# A nanobody against the sheet face of a RelE family toxin

The target is a RelE family toxin from a type II toxin-antitoxin system of Nocardia. The nanobody covers a face of β-strands, with an adjoining helix and nearby loops, where aliphatic side chains lie among charged ones.

Target sequence: MKYRFEWDPAARRELRAIALADARRILLAITALGEDPYAPELDVRKLTGADELYRLLVGRFRVIYRVDNGILVILVVAVGWRRDIYRGL

Starting nanobody: EVQLVESGGGLVQTGDSLRLSCAASGSVDIGFYVAWFRQAPGKQRELVARVIGSGSPEYADFAKVRFTISRDTAKQTVYLQMSSLRPEDTAVYYCAVYQGARTYWGQGTQVTVSS

Modelled complex:
Amino acid sequence: MKYRFEWDPAARRELRAIALADARRILLAITALGEDPYAPELDVRKLTGADELYRLLVGRFRVIYRVDNGILVILVVAVGWRRDIYRGL
Amino acid sequence: EVQLVESGGGLVQTGDSLRLSCAASGSVDIGFYVAWFRQAPGKQRELVARVIGSGSPEYADFAKVRFTISRDTAKQTVYLQMSSLRPEDTAVYYCAVYQGARTYWGQGTQVTVSS
């Protein structure tokens, strides 16, 4: 594992609120970031206008994270449903 | 409205020490990712020191021996202890807090080091 992970407290709370089976699937997908967060086979996109923020898709969930190459850390910032945009309608 | 306020800067002489403070208020939380940056006139803002989660502090090469970042979560204050100051340390010093997808910045405090 090339990168270590740090979890924003908000992201940790969000993961704990997700059903166990889904949380395990999310954690498995996140492990691949630790080898290479820029690997082309990952469902990853850099977020526009945001300093070093990236998005990883895992089924109906998304993971928002930062990459710090100076100390080889991936900072998980948020985990949430892709459907969050429908709740305000 | 202002969520981070730096203080403790001033005019000092080469070799002096200073302690900078960054007071956080309101919804800003210093418990996860805090940093100090500096910007000299006409130069890009550069990292001085940071702490992420449970990790050890990281310092820029110019700061590794002379500067110490710390935080007091009870007081919601981030510190930068600076020693053996040099004229090239002259800059506006900013604290930053990364919380979720947001970055909070202070207004900055001027440090001027005379020879």

The effects described here, structures and outcomes alike, come from computational prediction and are not measurements of real binding. Nanobody residues are numbered sequentially along the chain. Each step mutates the template, meaning the best design so far.

At the outset, the nanobody's Phe32 and Tyr33 in CDR1 meet target Leu75. In CDR2, Arg50 forms a salt bridge with target Asp68, while Ile52 and Glu58 touch target Glu6 and Ile71, respectively. In CDR3, Tyr98 lies against target Arg66, and the Gly100 backbone hydrogen-bonds to target Asp8.

## 1. Phe32Met and Ser54Ala

This pair is predicted to impair binding. The Phe32 ring covers target Trp7, Asp8, Pro9 and Leu75, while Ser54 in CDR2 grazes target Glu6. With a flexible chain replacing the ring and the hydroxyl gone, the nanobody cannot be placed reliably. Either mutation could be responsible.

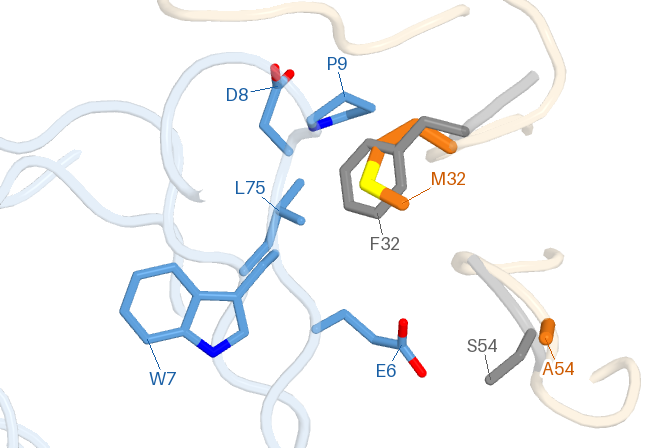
Phe32Met and Ser54Ala near target Glu6, Trp7, Asp8, Pro9 and Leu75, with old side chains gray, new ones orange and target residues blue. Each close-up shows one of several predicted models, with close polar atoms joined by dashes; the description keeps to bonds found in a majority of the models.

## 2. Gly100Leu

The Gly100Leu variant is expected to be a weaker binder. Glycine reaches target Asp8 through its backbone, whereas the leucine variant has no dependable binding geometry. A branched, nonpolar side chain may sit poorly beside this acidic residue.

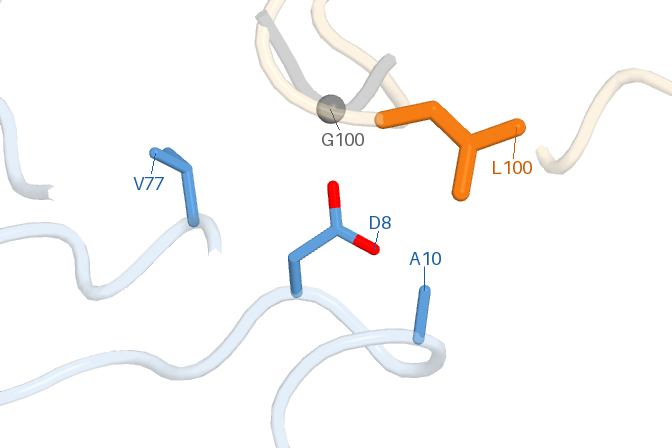
Gly100Leu beside target Asp8, Ala10 and Val77.

## 3. Arg50Gly and Ala101Pro

With Arg50Gly and Ala101Pro, the nanobody is predicted to bind worse, and its placement becomes uncertain. Glycine cannot keep the salt bridge to target Asp68. Proline constrains CDR3 and removes a backbone NH where alanine brushes target Leu53, Arg66 and Val77. Both are plausible costs.

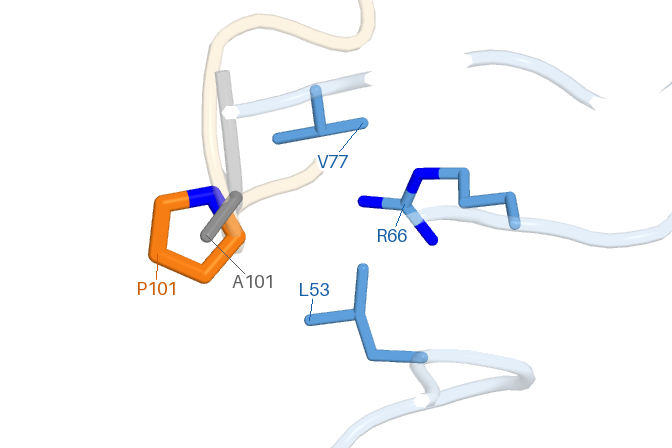
Ala101Pro, overlaid on the template's pose, near target Leu53, Arg66 and Val77.

## 4. Gly53Val

Gly53Val is predicted to impair binding. This CDR2 glycine only skims target Glu6, and valine leaves the complex poorly defined. So light a contact explains little, though the loop may need glycine's small size or backbone freedom.

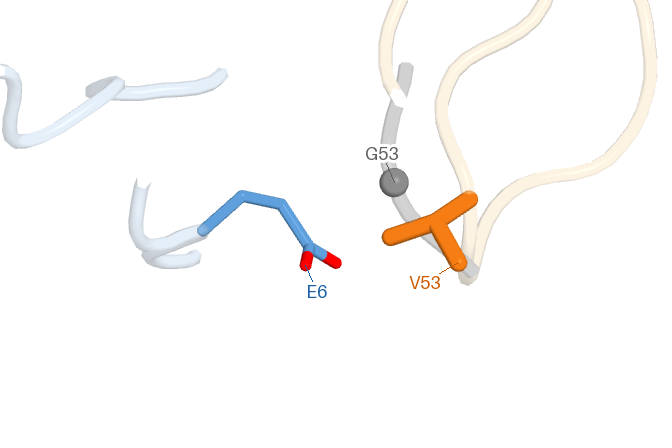
Gly53Val next to target Glu6.

## 5. Ile52Met and Gly100Arg

Together, Ile52Met and Gly100Arg are predicted to improve binding, and both enter the template. Met52 keeps the contact with target Glu6 and adds Val73. Arg100 retains the backbone hydrogen bond to target Asp8, lies against Ala10, forms a salt bridge with Glu14 and hydrogen-bonds to the Val77 backbone. Its long, charged side chain seems to reach polar partners that leucine could not use, although the gain belongs to the pair.

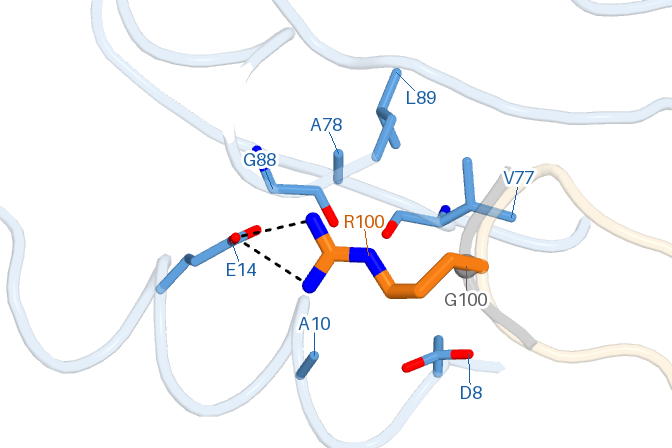
Gly100Arg among target Asp8, Ala10, Glu14 and Val77.

## 6. Thr103Leu

Thr103Leu is expected to give a much weaker binder, with no reliable docking. Thr103 in CDR3 makes only glancing contact with target Arg66, which does not account for so large an effect. Its β-branched shape may help support the loop.

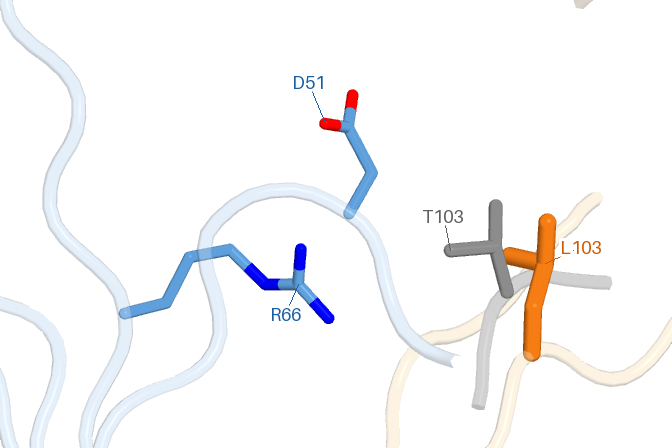
Thr103Leu near target Asp51 and Arg66.

## 7. Phe32Met and Arg100Thr

This combination is predicted to bind far worse, and no clear binding mode emerges. Methionine again removes the ring that covers target Trp7, Asp8, Pro9 and Leu75. Threonine is short and neutral, so it cannot reproduce arginine's salt bridge to target Glu14. Their separate costs are unknown.

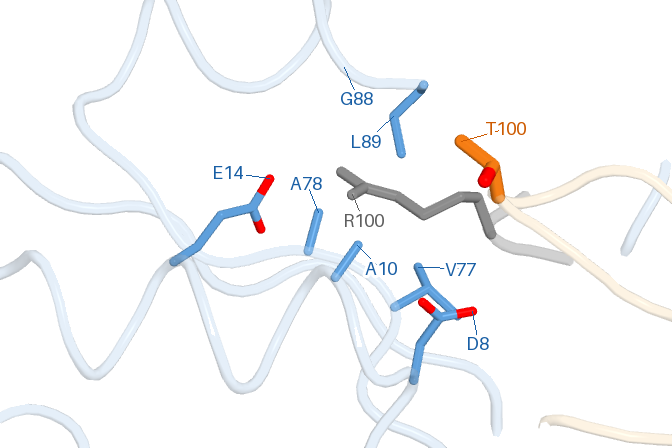
Arg100Thr, overlaid on the template's pose, with target Asp8, Ala10, Glu14 and Val77.

## 8. Tyr33Lys

Tyr33Lys is predicted to impair binding. Tyrosine rests on target Leu75, while the lysine variant cannot be positioned with confidence. A flexible, charged chain probably covers this hydrophobic spot less well than a broad ring does.

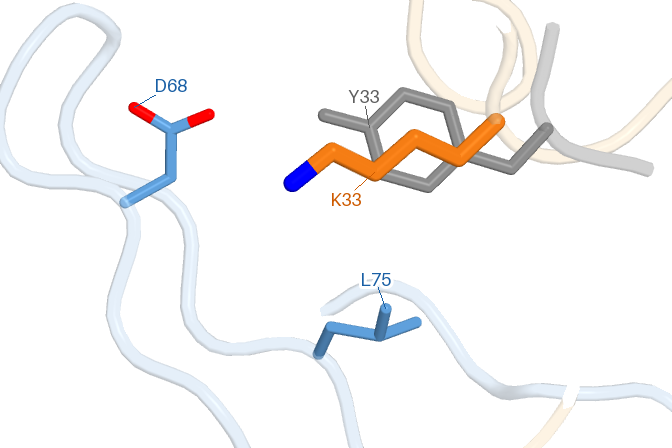
Tyr33Lys beside target Asp68 and Leu75.

## 9. Met52Leu and Ala101Ile

The variant carrying Met52Leu and Ala101Ile is expected to be a stronger binder and becomes the template. Leu52 touches target Glu6 and Val73, as methionine does. Ile101 keeps alanine's contact with target Leu53 and its backbone hydrogen bond to Arg66, and also reaches Leu89. Filling this hydrophobic space may supply the gain, though it is not tested alone. Elsewhere, the nanobody's Glu58 loses a salt bridge to target Arg4.

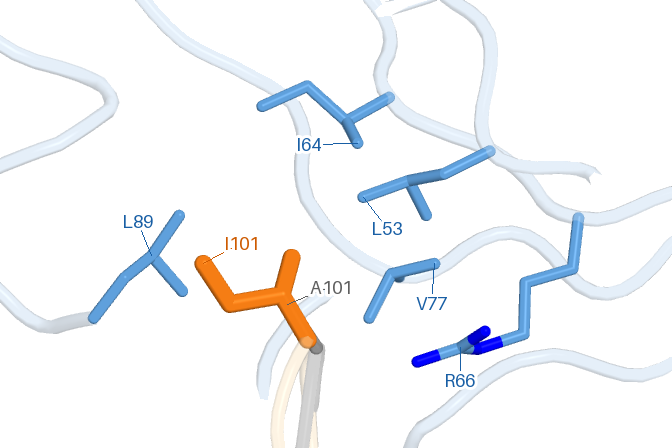
Ala101Ile among target Leu53, Ile64, Arg66, Val77 and Leu89.

## 10. Phe32Ile and Leu52Ile

Phe32Ile with Leu52Ile is predicted to bind better, and both are retained. The smaller Ile32 keeps target Pro9 and Leu75 but gives up Glu6, Trp7 and Asp8. Ile52 adds target Asp68 and Ile71 to Glu6 and Val73, along with a backbone hydrogen bond to Arg4. The nanobody's Tyr98 also regains target Arg66. Less bulk in CDR1 may let CDR2 settle more closely onto the sheet.

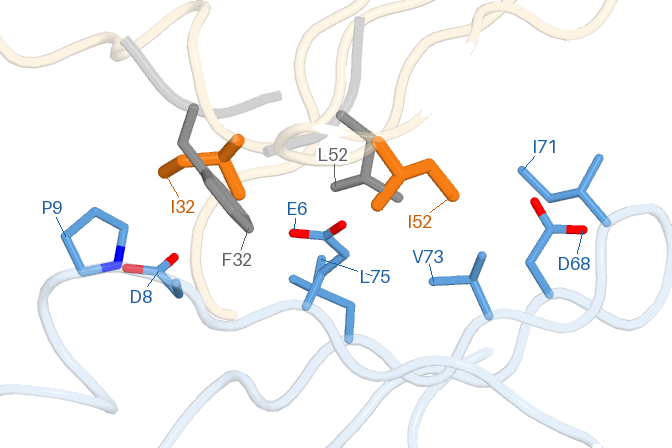
Phe32Ile and Leu52Ile with target Glu6, Pro9, Asp68, Ile71, Val73 and Leu75.

## 11. Ile52Arg and Glu58Val

These mutations are predicted to impair binding severely, leaving the nanobody's position unresolved. Arginine puts a long, charged chain where isoleucine fits against target Ile71 and Val73, which seems the likelier problem. Valine also replaces the CDR2 glutamate touching target Ile71, and its share cannot be separated.

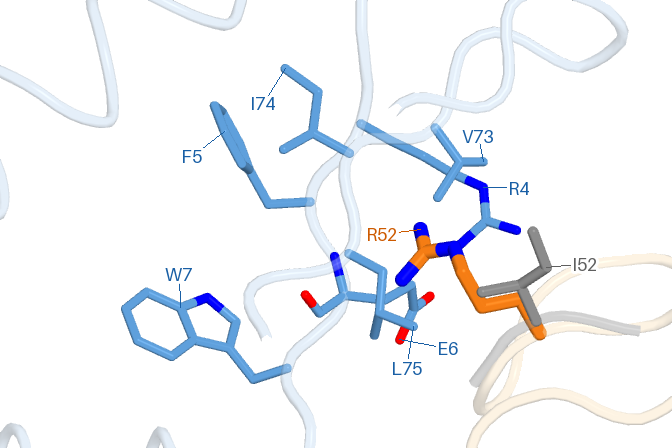
Ile52Arg, overlaid on the template's pose, near target Arg4, Glu6, Val73 and Leu75.

## 12. Ile32Tyr and Ile52Asp

With Ile32Tyr and Ile52Asp, the nanobody is expected to be a far weaker binder, and no trustworthy complex is obtained. Tyrosine returns a bulky ring to the site beside target Pro9 and Leu75. Aspartate removes nonpolar surface and brings negative charge near target Glu6 and Asp68. Crowding and repulsion may both contribute.

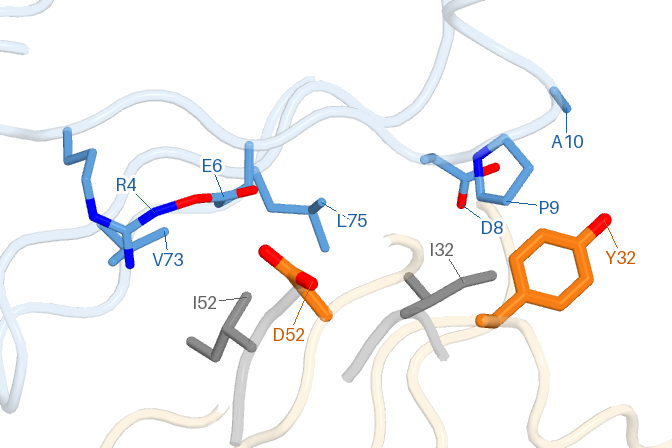
Ile32Tyr and Ile52Asp near target Glu6, Asp8, Pro9, Val73 and Leu75.

## 13. Glu58Ala

Glu58Ala is predicted to improve binding and is carried forward. Alanine preserves the contact with target Ile71, although the nanobody's Arg100 loses some packing against target Asp8. The contacts do not explain the gain. One possibility is that removing a carboxylate helps beside a hydrophobic residue and near target Asp68.

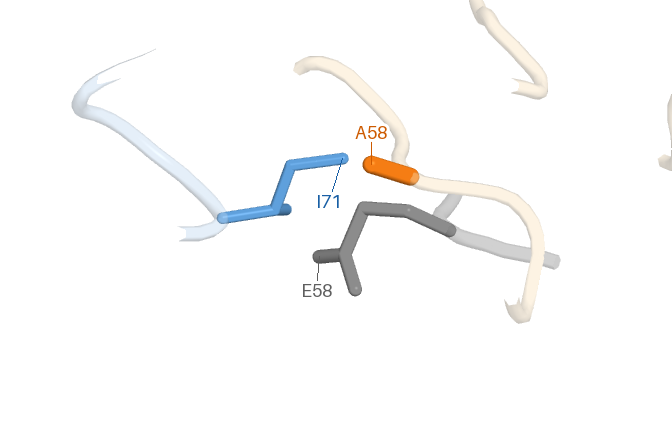
Glu58Ala beside target Ile71.

## 14. Tyr33His

The Tyr33His variant is predicted to bind worse. Tyrosine now touches both target Arg66 and Leu75, but histidine keeps only Leu75, and the nanobody's Arg100 loses its backbone hydrogen bond to target Asp8. As with lysine, the site appears to miss tyrosine's large aromatic surface.

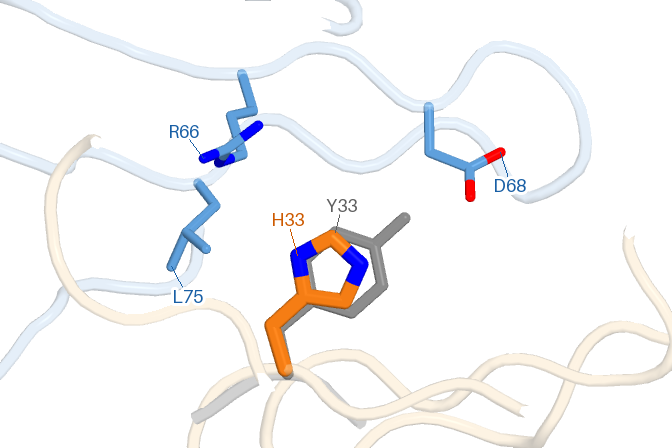
Tyr33His with target Arg66, Asp68 and Leu75.

## 15. Asp29Glu

Asp29Glu is expected to make a weaker binder. Aspartate in CDR1 grazes target Pro9, whereas glutamate finds no lasting partner. The nanobody's Ile32 loses target Pro9, Ala58 loses Ile71, and Arg100 loses its backbone bond to Asp8. Added packing of Arg50 against target Asp68 and a restored Ile52 backbone bond to target Arg4 evidently do not compensate. This conservative mutation seems to shift the whole interface.

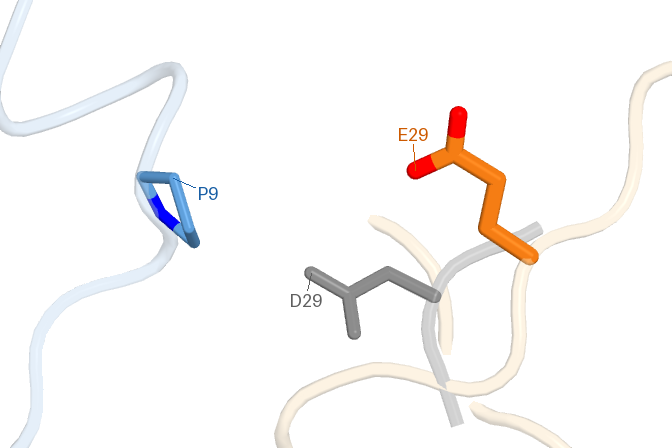
Asp29Glu near target Pro9.

## 16. Ile32Phe

Restoring the original residue with Ile32Phe is predicted to impair binding greatly. The ring recovers target Glu6, Trp7 and Asp8, and the nanobody's Arg50 gains target Ile71. However, Tyr33 loses target Arg66, and Ile52 loses target Asp68 and Val73. This single mutation shows that isoleucine is favored in this template, probably because the ring makes its own contacts at its neighbors' expense.

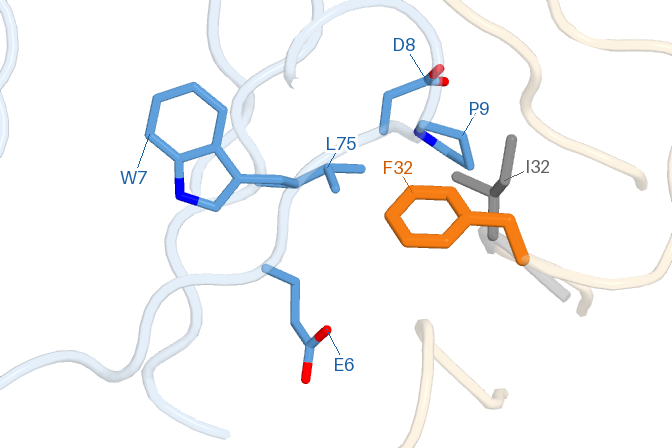
Ile32Phe against target Glu6, Trp7, Asp8, Pro9 and Leu75.

## 17. Arg50Ser and Gly55Ala

This pair is predicted to bind worse. Serine scarcely reaches target Asp68, so the salt bridge disappears. Ala55 in CDR2 adds only a faint contact with target Val73 to glycine's light ones with Arg4 and Glu6. The lost charge pair is the likelier cause.

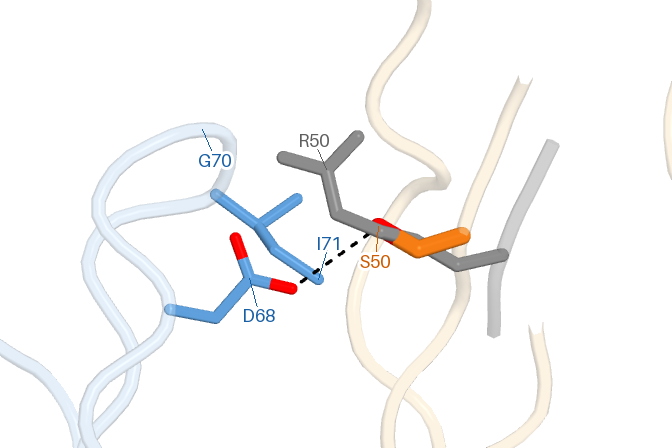
Arg50Ser near target Asp68, Gly70 and Ile71.

## 18. Arg50Asn and Arg100Pro

Arg50Asn with Arg100Pro is expected to yield a much weaker binder, whose orientation is uncertain. The arginines that pair with target Asp68 and Glu14 are both removed. Proline also lacks a backbone NH, at a position whose backbone now hydrogen-bonds to target Asp8 and Arg66.

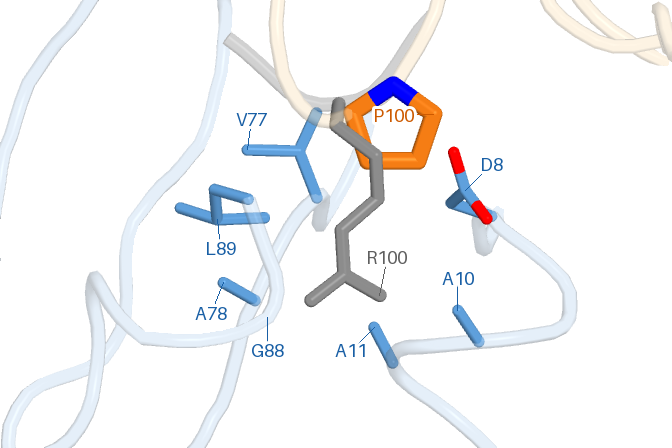
Arg100Pro, overlaid on the template's pose, near target Asp8, Ala10, Val77 and Leu89.

## 19. Gly55Pro and Arg100Gly

The variant with Gly55Pro and Arg100Gly is predicted to bind far worse. Gly100 keeps the backbone bonds to target Asp8 and Arg66 but loses Ala10, Glu14, Val77 and Leu89. Pro55 presses against target Arg4, Ile52 regains a backbone bond to that residue, and Arg50 adds packing against target Asp68. Yet the nanobody's Ile52 and Ser54 lose their hold on target Glu6. Both the missing arginine and a reshaped CDR2 may contribute.

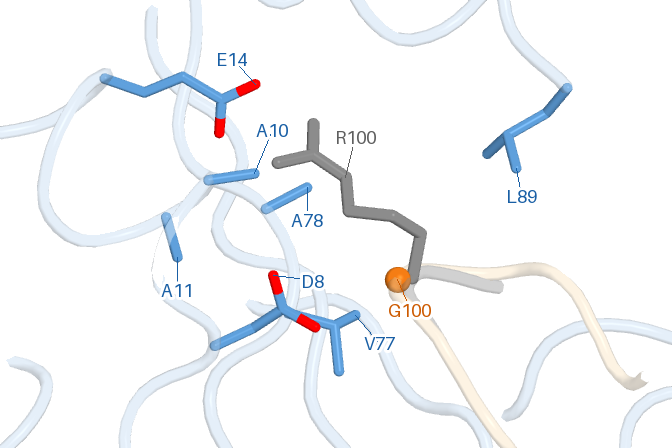
Arg100Gly with target Asp8, Ala10, Glu14, Val77 and Leu89.

## What this surface asks of a binder

The best design is the template from step 13, carrying Phe32Ile, Glu58Ala, Gly100Arg and Ala101Ile, with position 52 back at isoleucine. It is predicted to bind far better than the starting nanobody, and its interface is modelled with confidence.

Final nanobody: EVQLVESGGGLVQTGDSLRLSCAASGSVDIGIYVAWFRQAPGKQRELVARVIGSGSPAYADFAKVRFTISRDTAKQTVYLQMSSLRPEDTAVYYCAVYQRIRTYWGQGTQVTVSS

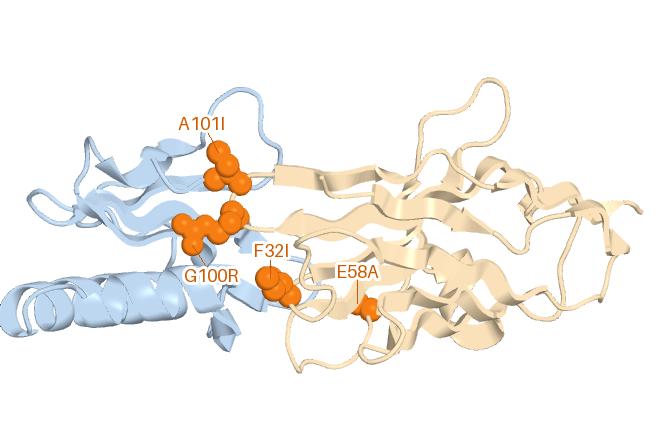
The whole final complex, with the target pale blue, the nanobody pale orange and side chains that differ from the start as orange spheres.

The predictions favor branched aliphatic side chains over the target's hydrophobic patches: Ile32 against Pro9 and Leu75, Ile52 against Ile71, Val73 and Leu75, and Ile101 against Leu53 and Leu89. They also favor the broad ring of Tyr33 across target Arg66 and Leu75, and a small, neutral Ala58 beside target Ile71.

Polar contacts surround this packing. The nanobody's Arg50 pairs with target Asp68, and Arg100 with target Glu14, while Ser54 hydrogen-bonds to target Glu6. Every variant that removes either arginine is predicted to bind worse, though each carries a second mutation.

The predictions argue against an aromatic ring at nanobody position 32 in the final setting, lysine or histidine at 33 and, less directly, charge at 52 or proline at 55, 100 and 101. They also favor keeping Asp29, Gly53 and Thr103, which hardly touch the target but may hold the loops in shape.